Client: The target is a Tir chaperone protein (CesT) family protein: MSLLQESVDALTAAAGWKKASPGADGVFRFRLEGDLDMEFFSPDGRTGILRADLGPLPAAEQDADDLLRKCASRMVAASRSRRTVLSVDEGRFSLHLVVPLAESVASMPGYAKDFLNDLAWWKRQVQGGGASAFSFFSGMQAWNMGR

The starting antibody Fv, numbered sequentially along each chain (H: heavy, L: light), is: VH: EVQLVESGGGLVQPGGSLRLSCAASGFALAFGKMNWVRQAPGKGLEWVGEIGSISEGSTTHYAESVKGRFTISRDDSKNSLYLQMNSLKTEDTAVYYCARRVRVEISGDRFTYYIDPWGQGTTVTVSS VL: DIVMTQTPLSLSVTPGQPASISCKSSQSLVDSGGNTYLNWVLQKPGQSPQRLIYEASNRFSGVPDRFSGSGSGTDFTLKISRVEAEDVGVYYCMQLLTGVTFGQGTKLEIK

Consultant: Every structure here is a computed model, and every outcome a prediction rather than a measurement.

Client: Rank H:E56K against the starting design, our first reference. Which binds more strongly?

Consultant: The reference is predicted to bind more strongly. H:Glu56 rests against target Glu33 despite their like charges, so lysine might seem a natural partner. Yet the mutant has no reliably modelled pose, which leaves the cause unclear.

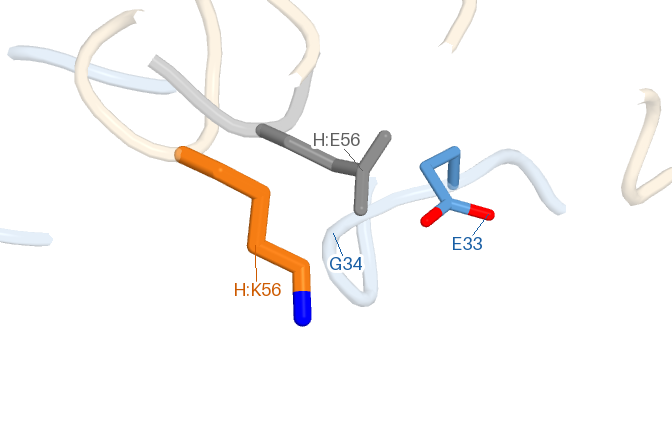
H:E56K beside target Glu33 and Gly34, with the old side chain gray, the new one orange and target residues blue. Dashes in these pictures mark polar contacts in a single prediction; some don't hold up in repeat predictions, and the text doesn't count them.

Client: Should I expect H:R101Y to boost binding?

Consultant: No, expect no change. H:Arg101 forms a salt bridge with target Glu33, whereas tyrosine only grazes that residue. This suggests the bridge contributes little on balance.

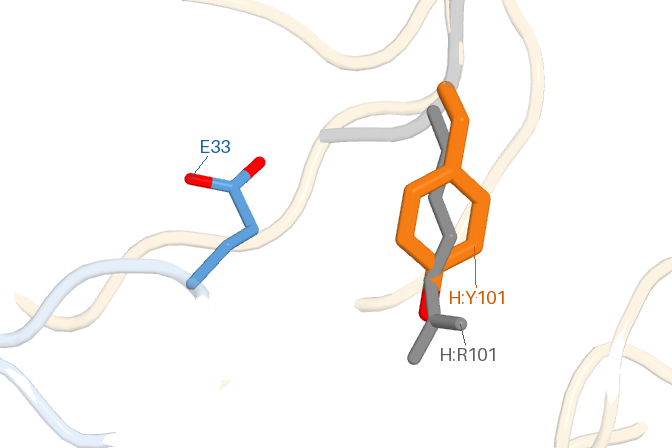
H:R101Y with target Glu33.

Client: Is H:F27L an upgrade?

Consultant: No, it is predicted to be more of a sidegrade. H:Phe27, in CDR-H1, only brushes target Ala14 and Ala15. Leucine does the same and adds a faint touch on target Gly16, so neither side chain seems to supply much grip.

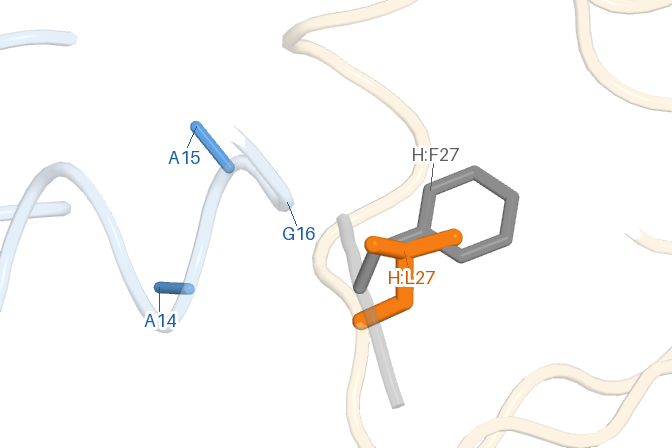
H:F27L near target Ala14, Ala15 and Gly16.

Client: Does H:F31Q undermine what the reference already does well?

Consultant: Yes, predicted binding falls sharply. H:Phe31, in CDR-H1, nestles among target Leu11, Ala15, Trp17, Ala112, Lys113 and Leu116. With glutamine, the binder cannot be placed with confidence. A polar amide is probably a poor replacement for an aromatic ring in this largely hydrophobic patch.

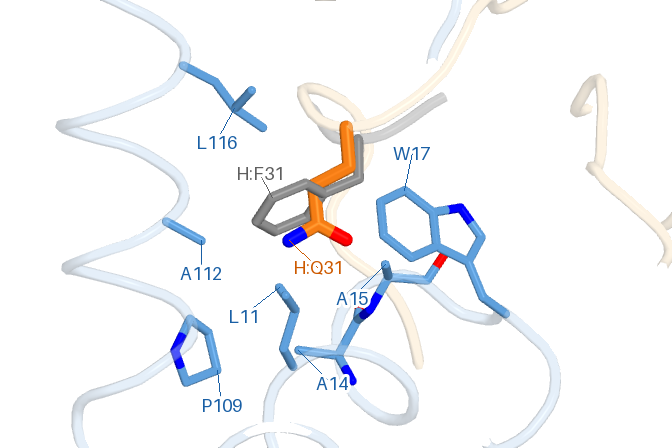
H:F31Q laid onto the reference pose, among target Leu11, Ala15, Trp17, Ala112 and Leu116.

Client: Which binds more strongly, H:E56Y or the reference?

Consultant: The reference, by a wide predicted margin. Glutamate lies against target Glu33, while the tyrosine mutant finds no dependable pose. Since lysine also does worse, this CDR-H2 site may have little tolerance for longer or bulkier side chains.

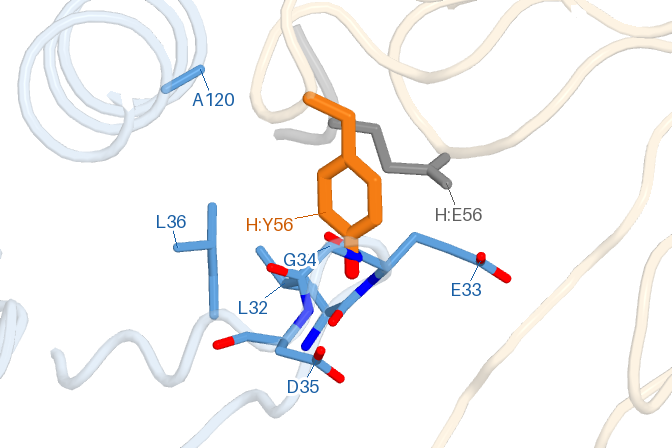
H:E56Y laid onto the reference pose, near target Leu32, Glu33, Asp35 and Leu36.

Client: Is H:G26N likely to boost binding?

Consultant: No, expect much the same binding. Glycine and asparagine both just skim target Ala13, so the added amide apparently finds no useful partner at this edge of CDR-H1.

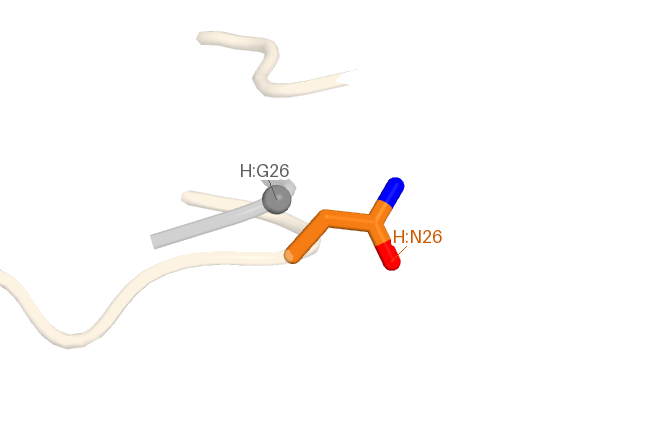
H:G26N, with no target residue close enough to draw.

Client: Would H:S55K be an upgrade?

Consultant: No, it is a large predicted downgrade. H:Ser55, in CDR-H2, tucks against target Leu32 and Leu36 and hydrogen-bonds to the backbone of Glu33. The mutant's placement is uncertain, but a long, charged lysine is plausibly hard to fit beside those leucines.

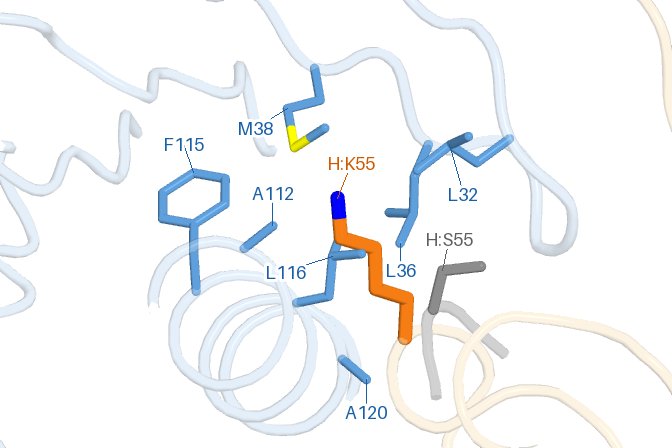
H:S55K laid onto the reference pose, among target Leu32, Leu36, Met38, Phe115 and Leu116.

Client: Does H:A28D undermine the reference's strengths?

Consultant: No, it builds on them with a large predicted gain, and this mutant becomes the reference. Aspartate keeps alanine's backbone hydrogen bond to target Ala14 and adds packing and a salt bridge with target Lys113, which loses its contact with framework H:Asp76. Giving that lysine a polar partner in CDR-H1 probably explains the gain.

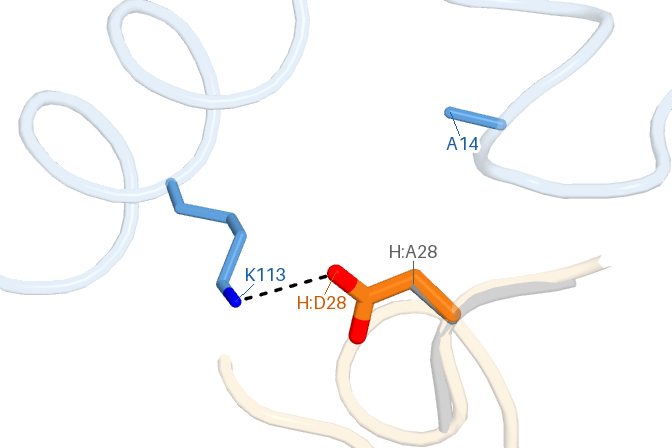
H:A28D with target Ala14 and Lys113.

Client: How does H:G32L rank against this reference?

Consultant: The mutant appears stronger in the predictions, so it is carried forward, with H:A28D retained. H:Gly32 has no consistent target contact, whereas leucine leans on target Ala15. That extra nonpolar contact may help, although the pose also shifts, so the benefit need not be purely local.

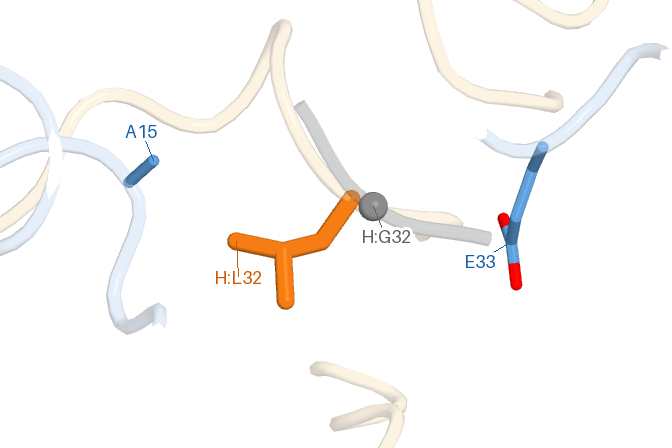
H:G32L with target Ala15 and Glu33.

Client: Should I expect a boost from H:E105P?

Consultant: No, expect no real difference. In the current pose, H:Glu105 of CDR-H3 makes only glancing contact with target Lys18. Proline sits more closely against that lysine but gives up the complementary charge, and the effects may cancel.

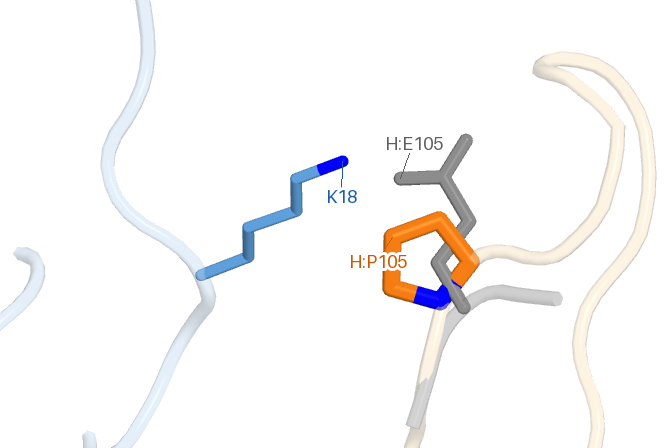
H:E105P beside target Lys18.

Client: Does H:L32H count as an upgrade?

Consultant: Yes, a predicted upgrade, and it becomes the reference. Leucine's packing against target Ala15 gives way to a hydrogen bond from histidine to that residue's backbone, while H:Phe31 loses contact with target Pro109. Reaching Ala15 seems useful, and satisfying its polar backbone more useful still.

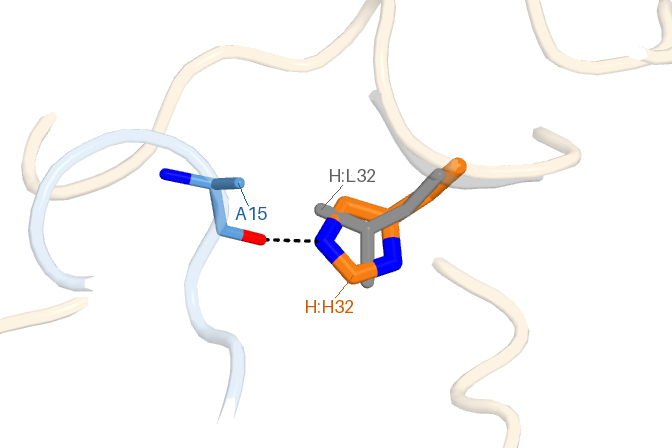
H:L32H beside target Ala15.

Client: Does H:R103H undercut what the reference does well?

Consultant: Yes, it weakens predicted binding. H:Arg103, in CDR-H3, hydrogen-bonds to the backbone of target Arg31 and lies along Glu33. Histidine still contacts Glu33 but moves its hydrogen bond there too. The shorter side chain probably cannot reach the target strand's backbone, and the new bond seems not to compensate.

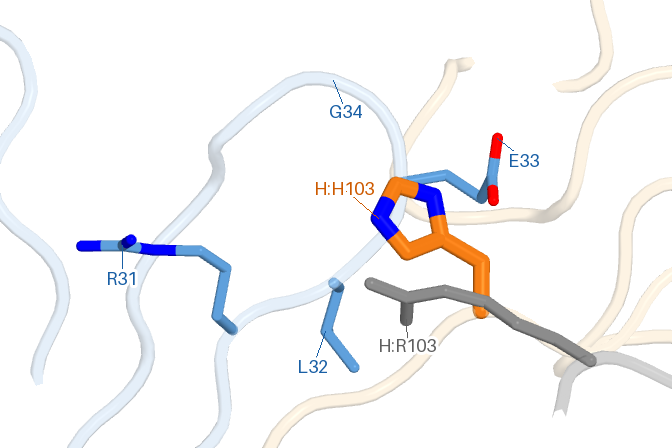
H:R103H with target Arg31, Leu32, Glu33 and Gly34.

Client: Rank H:I106L against the reference. Which is stronger?

Consultant: Neither; the predictions look equivalent. H:Ile106 contacts target Ala20 and Phe30 in the starting design, but has no lasting contact in the current reference. Leucine has none either, so the substitution probably has little to disturb.

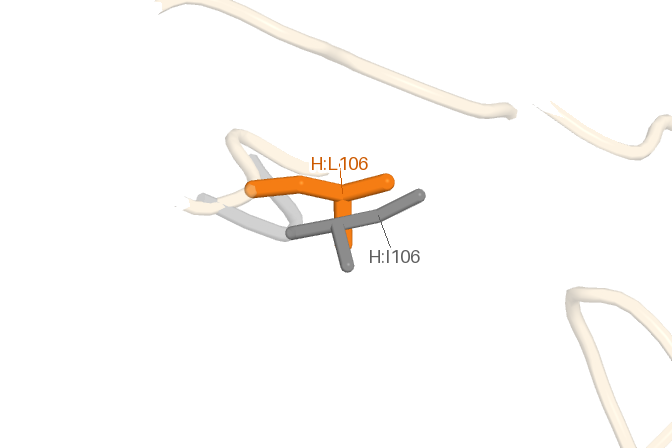
H:I106L, with no target residue near enough to show.

Client: Can I expect H:I54V to improve binding?

Consultant: No, expect it to hold level. H:Ile54, in CDR-H2, presses against target Lys113, Leu116 and Asn117, and the smaller valine lets go of Lys113. New contacts may offset that: H:Ala30 meets target Lys113, H:Phe31 regains Pro109, and H:Ser55 reaches Leu116.

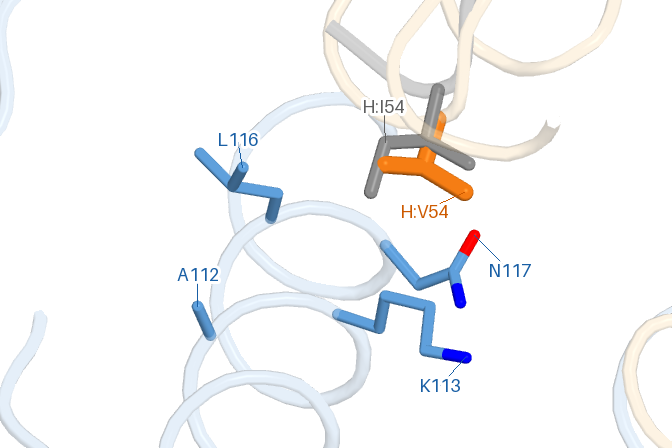
H:I54V with target Ala112, Lys113, Leu116 and Asn117.

Client: Is H:D28Q an upgrade?

Consultant: No, a predicted sidegrade, so aspartate stays. Glutamine preserves the backbone hydrogen bond to target Ala14, adds packing there, and replaces the salt bridge to target Lys113 with a hydrogen bond. This suggests the position benefits from a polar link to the lysine without requiring a negative charge.

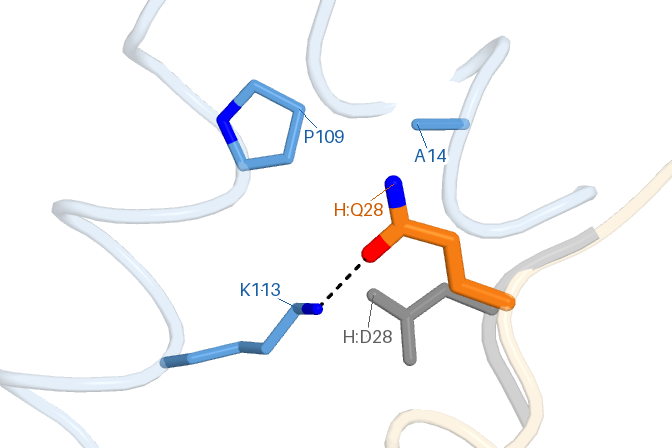
H:D28Q with target Ala14, Pro109 and Lys113.

Client: Does H:D109E undermine the reference?

Consultant: Yes, modelled binding declines. H:Asp109, in CDR-H3, forms a salt bridge with target Arg31, but the longer glutamate pairs with target Lys18 instead. H:Glu105 loses the bridge it makes to Lys18 in this reference, and H:Arg103 loses its bond to the Arg31 backbone.

In exchange, H:Glu105 gains a backbone hydrogen bond with target Arg31, H:Val104 contacts target Trp17, and H:Ile106 contacts target Ala20. One extra methylene appears to reorganize the loop's contacts at a net cost.

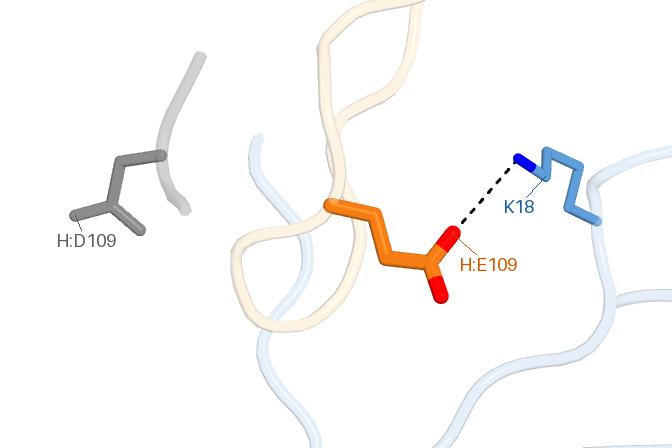
H:D109E beside target Lys18, with the reference binder laid onto the mutant's pose.

Client: Which design is best overall?

Consultant: The one carrying H:A28D and H:G32H, the latter reached by way of leucine. It is predicted to bind far better than the start, with a confidently modelled interface. Its sequence is: VH: EVQLVESGGGLVQPGGSLRLSCAASGFDLAFHKMNWVRQAPGKGLEWVGEIGSISEGSTTHYAESVKGRFTISRDDSKNSLYLQMNSLKTEDTAVYYCARRVRVEISGDRFTYYIDPWGQGTTVTVSS VL: DIVMTQTPLSLSVTPGQPASISCKSSQSLVDSGGNTYLNWVLQKPGQSPQRLIYEASNRFSGVPDRFSGSGSGTDFTLKISRVEAEDVGVYYCMQLLTGVTFGQGTKLEIK

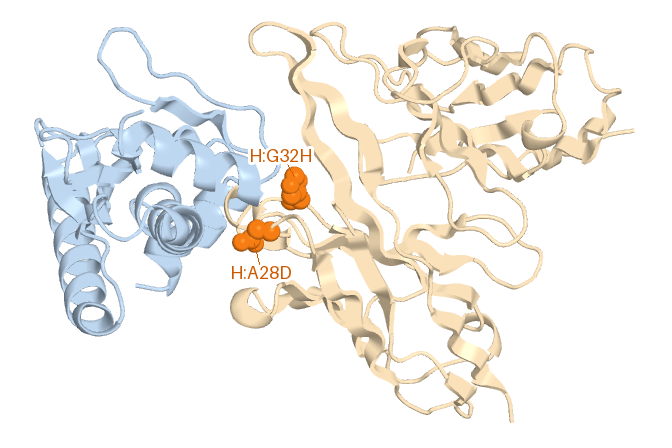
The whole final complex, with the target pale blue, the binder pale orange and the side chains from H:A28D and H:G32H as orange spheres.

Client: What does this target want from a binder?

Consultant: The predictions favor a hydrophobic anchor with well-placed polar contacts around it, all from the heavy chain. In CDR-H1, that means aromatic H:Phe31 against the target's helices and Trp17, aspartate or glutamine at H:28 to engage target Lys113, and histidine at H:32 to bond with the backbone of target Ala15.

In CDR-H2, they favor isoleucine or valine at H:54, a small serine at H:55, and glutamate at H:56 despite the like charge nearby. In CDR-H3, they favor long H:Arg103 and short, acidic H:Asp109, which hold target Arg31 by its backbone and side chain.

H:26, H:27, H:101, H:105 and H:106 each tolerate the one substitution tried, without gain. The predictions argue most strongly against a polar replacement for the aromatic anchor, lysine at H:55 and tyrosine at H:56, and also against lysine at H:56, histidine at H:103 and a longer acid at H:109.